Mutating a minibinder against a Hymenobacter glyoxalase family protein

The binder covered a patch made of a helix, the short strand after it and the neighboring loops, on a glyoxalase/bleomycin resistance/extradiol dioxygenase family protein from Hymenobacter. All structures and binding outcomes here were computed, not measured.

Target sequence: MATSIFIDLPVKELSASVAFFNQLGFQFNAQMTDERGTCMIISETIYVMLLVEPFFQTFTSKPLVNAHQANEAILCLSVDSRTEVDRIADAALAAGGTSVPQQPQNEAEFMYDRNFQDLDGHLWNILYMDPAFAEQPASVEAAAQ

Starting binder, 94 residues: GFTFSETEDSLVATYEEDGEKLTIILAKDYQLIYLTNDEQESVNLSSKSEEIVDEALEFFDELKEAEELSFEEAKELTKEAIEELKEKIEELNQ

A model of the two together, with the target as the first chain:
Amino acid sequence: MATSIFIDLPVKELSASVAFFNQLGFQFNAQMTDERGTCMIISETIYVMLLVEPFFQTFTSKPLVNAHQANEAILCLSVDSRTEVDRIADAALAAGGTSVPQQPQNEAEFMYDRNFQDLDGHLWNILYMDPAFAEQPASVEAAAQ
Amino acid sequence: GFTFSETEDSLVATYEEDGEKLTIILAKDYQLIYLTNDEQESVNLSSKSEEIVDEALEFFDELKEAEELSFEEAKELTKEAIEELKEKIEELNQ
Repeated sequence: MATSIFIDLPVKELSASVAFFNQLGFQFNAQMTDERGTCMIISETIYVMLLVEPFFQTFTSKPLVNAHQANEAILCLSVDSRTEVDRIADAALAAGGTSVPQQPQNEAEFMYDRNFQDLDGHLWNILYMDPAFAEQPASVEAAAQ
Repeated sequence: GFTFSETEDSLVATYEEDGEKLTIILAKDYQLIYLTNDEQESVNLSSKSEEIVDEALEFFDELKEAEELSFEEAKELTKEAIEELKEKIEELNQ
């Protein structure tokens, strides 16, 4: 059985967050959706649980981070093209997300990315990496043959 | 039947029957979302299209008045509403 990851993110307004990520083109598992949370499908084994803050708080005694003011993590997602990076990032800004100033990027031919904060300040990075760069030979010997 | 709720930013209708779930969200006059076990569709309502937003609100009122919809009828009614909204939006963008 392959390992799956479920990343829990606290949100203030579940319906607003669902609308935000739906506008970016993400899909949800309706069976895992109720008034307290939803399951956003990133890929076959990668999920993001959007949980209202009171429900999120039931799983931990630690205070929740204000992601608008402090970094918690970066959710970095790979996509298949520069166009897809731009589509998602532009949709995020149109849906009420904001960009975060970052170090100017070299225009590397092998990598293209854009960031945004969602409605709760969680930081996302959408990344395209040239397939030639992303493919690593199994070994130097295997690649030489 | 449908269960209705309202949040600060949206109107929500949920219908559950025999392990199937349909959720409809009208998000702050800008998006209507239809979510089931197998399907997810949406329409962007545009903040400048008062006629379109009013039609989406009327759809929710229609759901509240419907007492005897089967799950499949509820799905079909919702898909028809989304399609009608999409057609009207295309007409306005001409």

The binder faced this patch with its strands and loops. Each trial was compared with the parent sequence, meaning the best design up to that point.

Trial 1 made Gln40Leu, and the predicted consequence was weakened binding. In the binder's fifth strand, Gln40 had hydrogen-bonded to target Asn22 and the backbone of Phe26 and Phe28 while resting against Gln27. A leucine side chain cannot make those bonds, which probably explains why the variant had no reliable placement.

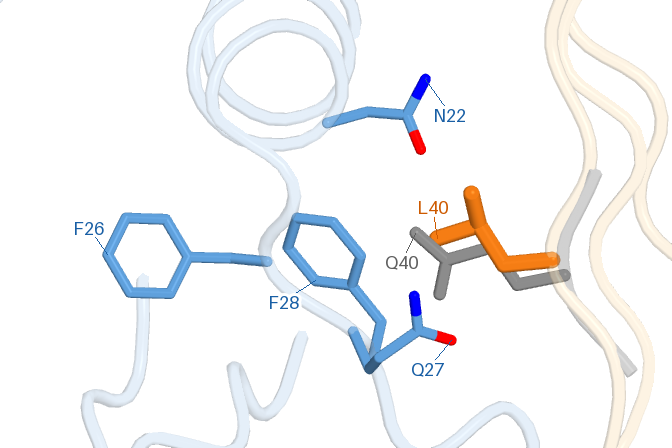
Gln40Leu laid onto the parent's pose near target Asn22, Phe26, Gln27 and Phe28, with the old side chain gray, the new one orange and target residues blue. Here and below, any dashes link polar atoms that lie close in one sampled model; the text follows the consensus of the predictions, so the two can differ.

Trial 2 tested Ser10His, whose computed effect was unfavorable. The serine, in the binder's second strand, had hydrogen-bonded to target Ser15. A bulkier ring may not fit that short link, and the docking became uncertain.

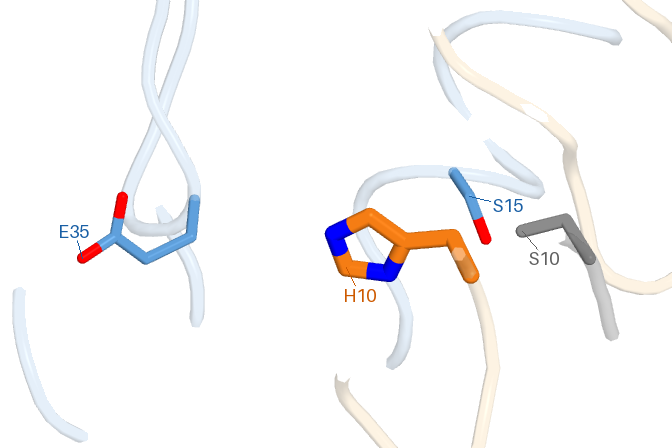
Ser10His with target Ser15 and Glu35.

Trial 3 combined Thr7Ser, Asp9Asn, Leu35Ala and Gln40Asn, and predicted affinity fell below the parent's. No dependable complex emerged. Binder Leu35 had lain against target Phe28 and Ala30, so alanine offered less nonpolar surface there, while asparagine shortened the reach of position 40. Either could have contributed.

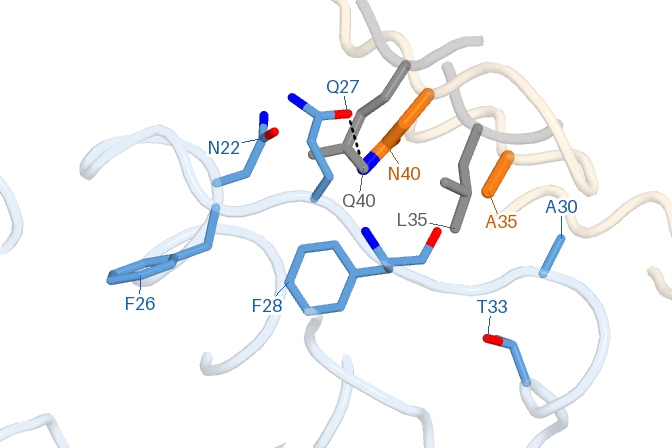
Gln40Asn and Leu35Ala with target Asn22, Phe28 and Ala30.

With Thr7Ile, Gln31Asn, Asn44Asp and Leu77Glu applied in trial 4, binding was expected to be reduced. Binder Gln31 had lain along target Ala19 and Gln23, hydrogen-bonding to Asn22 and the Ala19 backbone, while the other positions made little or no contact. Its shortening is a plausible but unisolated reason why the pose became unreliable.

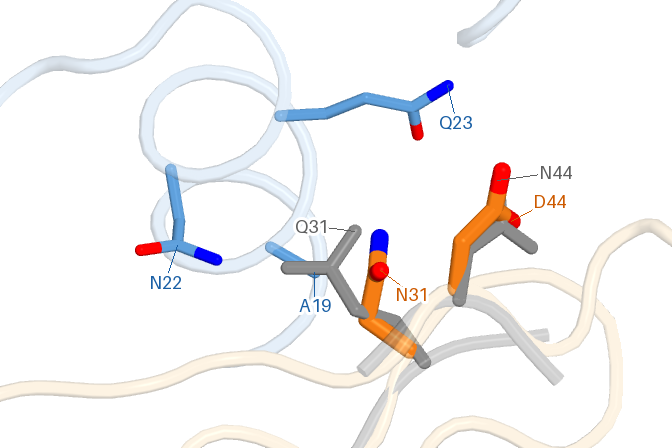
Gln31Asn and Asn44Asp laid onto the parent's pose near target Ala19, Asn22 and Gln23.

Trial 5 brought Glu20Leu, Lys21Arg, Leu35Phe and Gln40Glu, with weakened binding as the modelled consequence. Binder Lys21 had hydrogen-bonded to the backbone of target Thr33. That contact was altered along with those of Leu35 and Gln40, where glutamate cannot donate hydrogen bonds as an amide does. The variant found no convincing position.

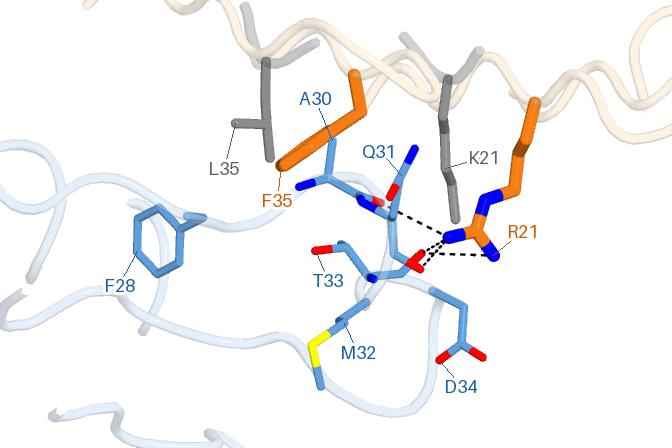
Leu35Phe and Lys21Arg with target Phe28, Ala30 and Thr33.

For Thr7Val, Glu20Tyr, Ile33Thr and Gln40Arg in trial 6, the predicted effect was unfavorable. Binder Ile33 had covered Val18, Ala19 and Asn22 on the target helix. The smaller, more polar threonine may suit that surface poorly, though arginine at 40 could equally explain the uncertain docking.

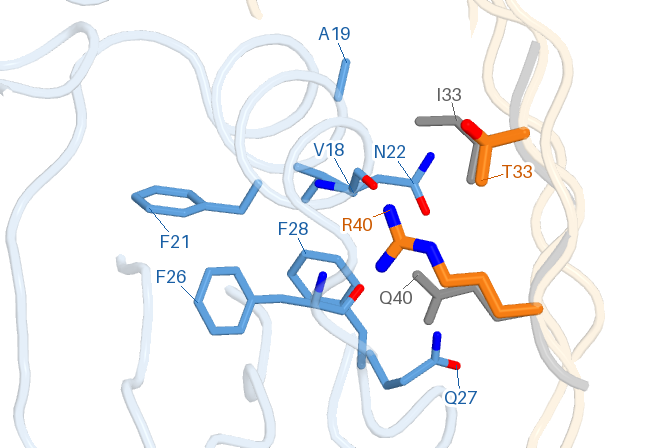
Gln40Arg and Ile33Thr laid onto the parent's pose near target Val18, Ala19, Asn22 and Phe28.

Trial 7 made Ala27Leu, Tyr30Trp, Leu35Met and Gln40Asn, and computed affinity diminished. Binder Ala27 had only grazed target Ala19, and Tyr30 had no steady partner. Methionine and asparagine kept the general chemistry at 35 and 40, yet no firm pose resulted, so shape and length may matter too.

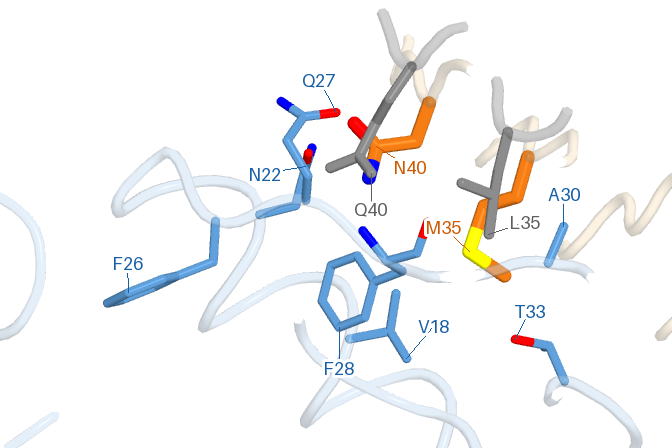
Gln40Asn and Leu35Met with target Val18, Asn22, Phe28 and Thr33.

With Thr14Ser, Gln31Asn, Asn37Asp and Gln40Asn in trial 8, predicted binding was reduced. Binder loop residue Asn37 had touched and hydrogen-bonded to target Gln31. Charging it while shortening both interface glutamines may have disrupted several polar links, and the complex was left unresolved.

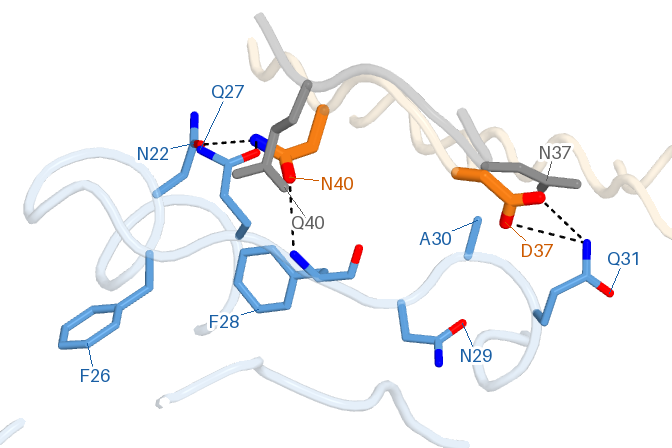
Gln40Asn and Asn37Asp with target Asn22, Phe28 and Gln31.

Trial 9 joined Glu20Ala, Ile25Val, Ile33Thr and Gln40Asn, and the predicted consequence was weaker binding. Both binder isoleucines had touched target Val18, so trimming them probably thinned the nonpolar cover there. With Gln40 also changed, the doubtful placement cannot be assigned to one mutation.

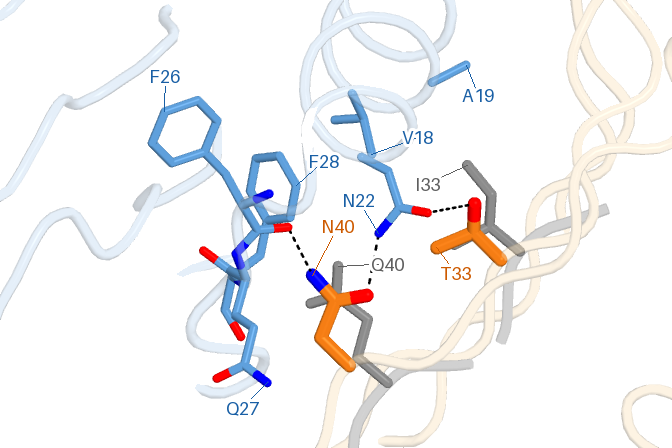
Gln40Asn and Ile33Thr with target Val18, Ala19, Asn22 and Phe28.

Trial 10 tested Leu35Tyr, and its modelled effect was unfavorable. Leucine's contacts with target Phe28 and Ala30 gave way to no trustworthy pose. Since variants carrying alanine, phenylalanine or methionine here had also fallen behind, leucine's particular shape may suit this spot.

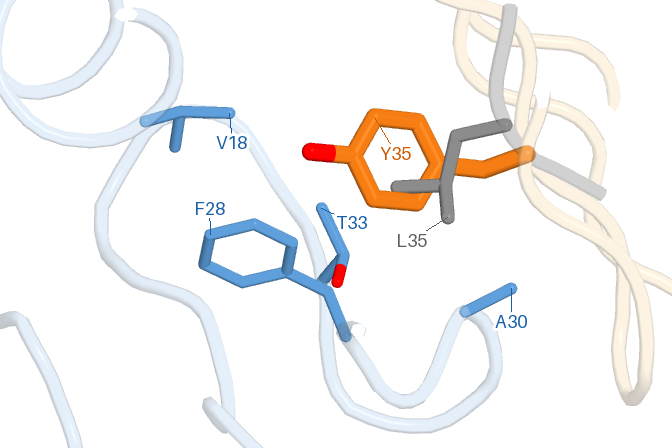
Leu35Tyr with target Val18, Phe28, Ala30 and Thr33.

Trial 11 tested Val12Trp, and predicted affinity improved greatly over the parent's. From the binder's second strand, valine had merely brushed target Ser15. Tryptophan reached Leu14, Thr33, Asp34 and Glu35, so its broad ring probably filled space between the target's helix and loop.

The pose also shifted. Binder Ser5 gained a hydrogen bond to target Glu35, Thr7 met that same residue, and Asp9 came against Glu13. Binder Ile25 left target Val18, Leu35 left Ala30, and Gln31 lost its bond to Asn22. This variant became the parent sequence.

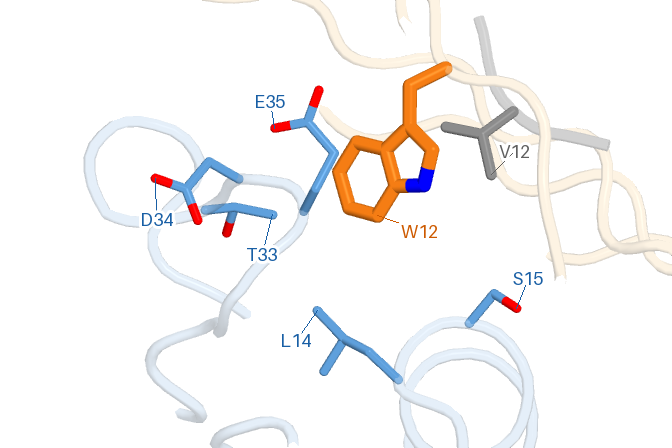
Val12Trp with target Leu14, Ser15, Thr33, Asp34 and Glu35.

With Lys21Trp applied in trial 12, binding was expected to be greatly reduced. The lysine, in the binder's third strand, had lain against target Gln31 and hydrogen-bonded to the Thr33 backbone. A rigid ring probably could not reproduce that flexible reach, and no credible complex formed.

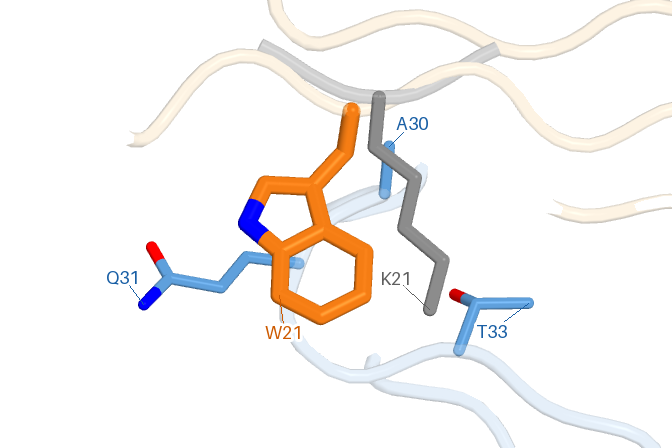
Lys21Trp with target Ala30, Gln31 and Thr33.

Trial 13 combined Asp9Tyr, Ile25Asn, Asn37Gln and Gln40Trp, and the predicted consequence was much weaker binding. In this parent, binder Asn37 had bonded to the backbone of target Ala30, and Gln40 to that of Phe28. Larger side chains may have spoiled those links, but the unsettled pose left the cause open.

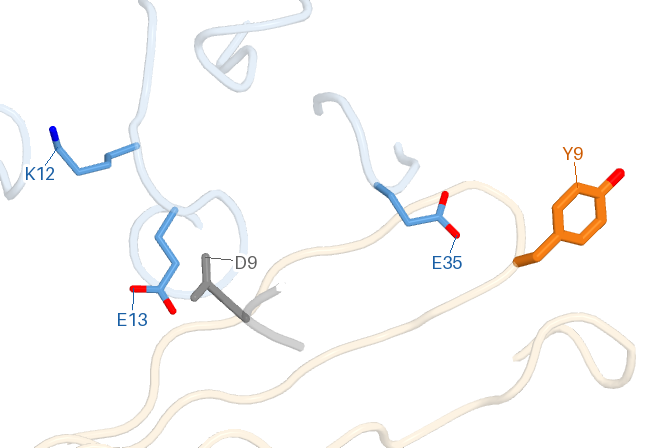
Asp9Tyr laid onto the parent's pose near target Lys12, Glu13 and Glu35.

For Asp9His, Lys21Val, Gln40Leu and Ser42Trp in trial 14, the computed effect was strongly unfavorable. His9 stayed against target Glu13, Val21 touched Ala30 and Gln31, and Leu40 touched Asn22 and Phe28. Trp42 kept a hydrogen bond to Asn22 and extended to Gln23, while binder Leu35 gained target Ala30 and Thr33.

However, binder positions 21, 37 and 40 lost their hydrogen bonds to the target backbone, and binder Gln31 and Ile33 left target Ala19. The added nonpolar contact apparently did not make up for these losses.

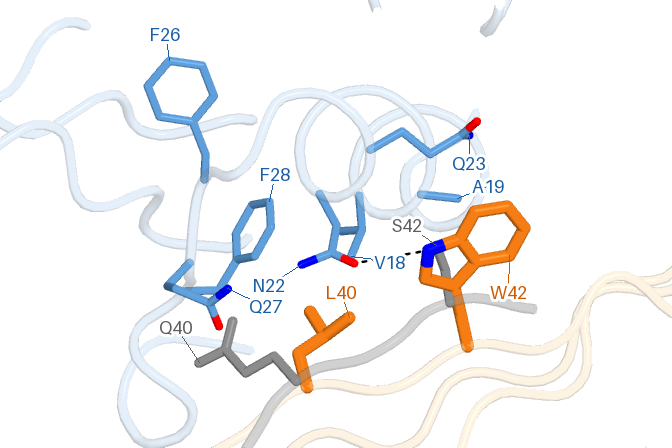
Gln40Leu and Ser42Trp with target Ala19, Asn22, Gln23 and Phe28.

Trial 15 made Asp9Gln, Gly19His, Asn37Lys and Gln40His, and predicted affinity dropped far below the parent's. Binder Gly19 had hydrogen-bonded through its backbone to target Gln31. Adding a side chain could have distorted that loop, although the changes at 37 and 40 also offer reasons for the lack of a clear pose.

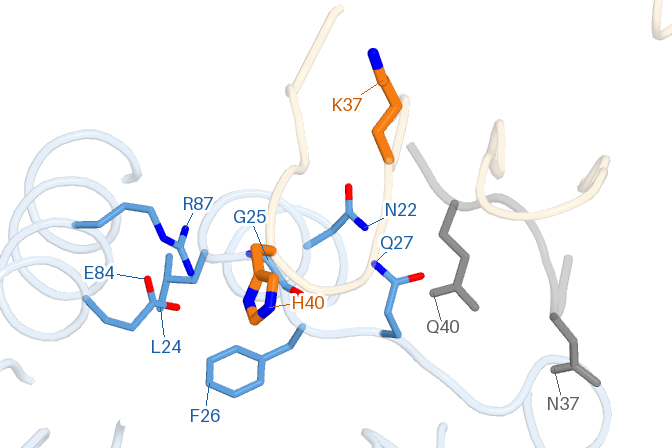
Gln40His and Asn37Lys laid onto the parent's pose near target Asn22, Phe26 and Gln27.

With Lys21Arg, Asp29Glu, Gln40Glu and Glu41Asp in trial 16, modelled binding was sharply reduced. Binder Asp29 and Glu41 had only skimmed target Ala16 and Asn22, respectively. That makes Lys21 and Gln40, both bonded to the target backbone, the likelier sources of the unreliable docking.

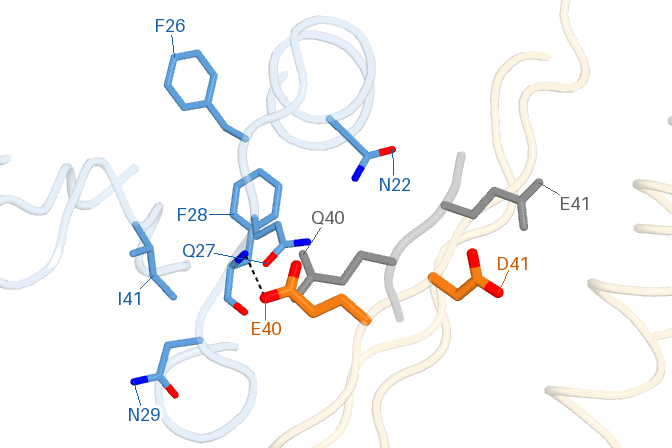
Gln40Glu and Glu41Asp with target Asn22, Gln27 and Phe28.

Trial 17 combined Asp9Asn, Thr23Val, Tyr30Ile and Ala81Val, and the predicted consequence was greatly strengthened binding. Binder Asp9 had placed a negative charge beside target Glu13, whereas neutral Asn9 hydrogen-bonded to it. At positions that had lacked steady partners, Val23 met target Thr33 and Ile30 met Ala16. Val81, in a binder helix, had no steady target contact.

Elsewhere, binder Ala27 gained target Ser15, Leu35 gained Thr33, and Gln31 recovered its bond to Asn22. Binder Ser5 and Thr7 left target Glu35, and Ile33 left Ser15. Charge relief and new nonpolar contact plausibly both helped, but none of these mutations was isolated, and Asp9Asn had also appeared in the weaker variant of trial 3. All four were kept.

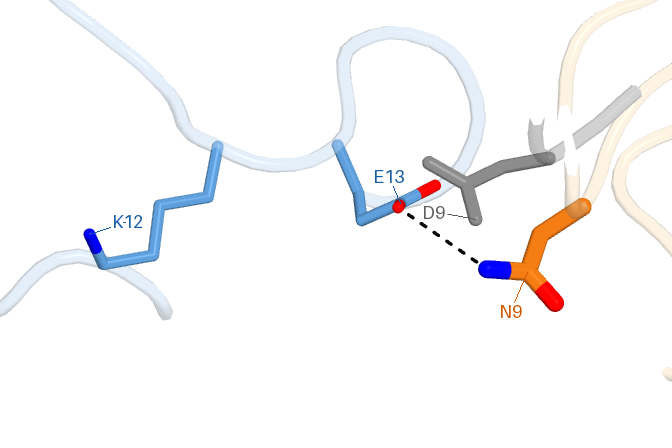
Asp9Asn with target Lys12 and Glu13.

The best design overall carried Asp9Asn, Val12Trp, Thr23Val, Tyr30Ile and Ala81Val. Its interface was modelled with confidence, and it was predicted to bind far better than the starting binder.

Final sequence: GFTFSETENSLWATYEEDGEKLVIILAKDIQLIYLTNDEQESVNLSSKSEEIVDEALEFFDELKEAEELSFEEAKELTKEVIEELKEKIEELNQ

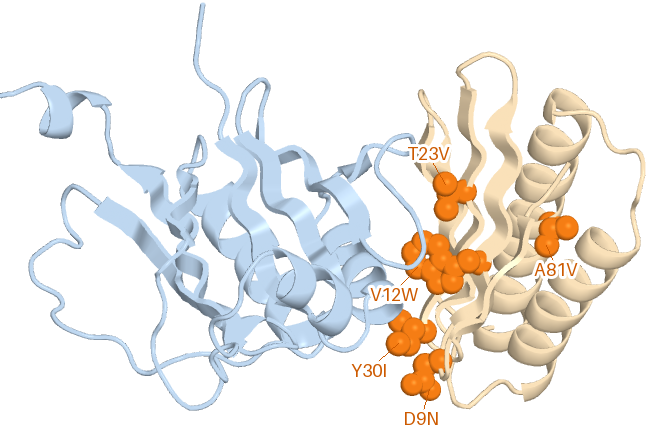
The whole final complex, with the target pale blue, the binder pale orange and side chains that differ from the start as orange spheres.

For this target, the predictions favor a large aromatic at binder position 12, against target Leu14 and the Thr33 to Glu35 loop. They favor aliphatic side chains nearby: Ile33 over target Val18 and Ala19, Leu35 against Phe28 and Thr33 and, more tentatively, Val23 and Ile30 against Thr33 and Ala16.

They also favor keeping the polar contacts: binder Gln40 to target Asn22 and the Phe26 and Phe28 backbone, Ser10 as a small residue, and Lys21 to the Thr33 backbone. Less directly tested were binder Gln31 and Ser42 at target Asn22, Gly19 and Asn37 at target Gln31, and a neutral amide at 9 beside Glu13. The changes to avoid are bulky rings at binder positions 10, 21 and 35, and trading hydrogen bonds to the target backbone for nonpolar bulk, especially at 40.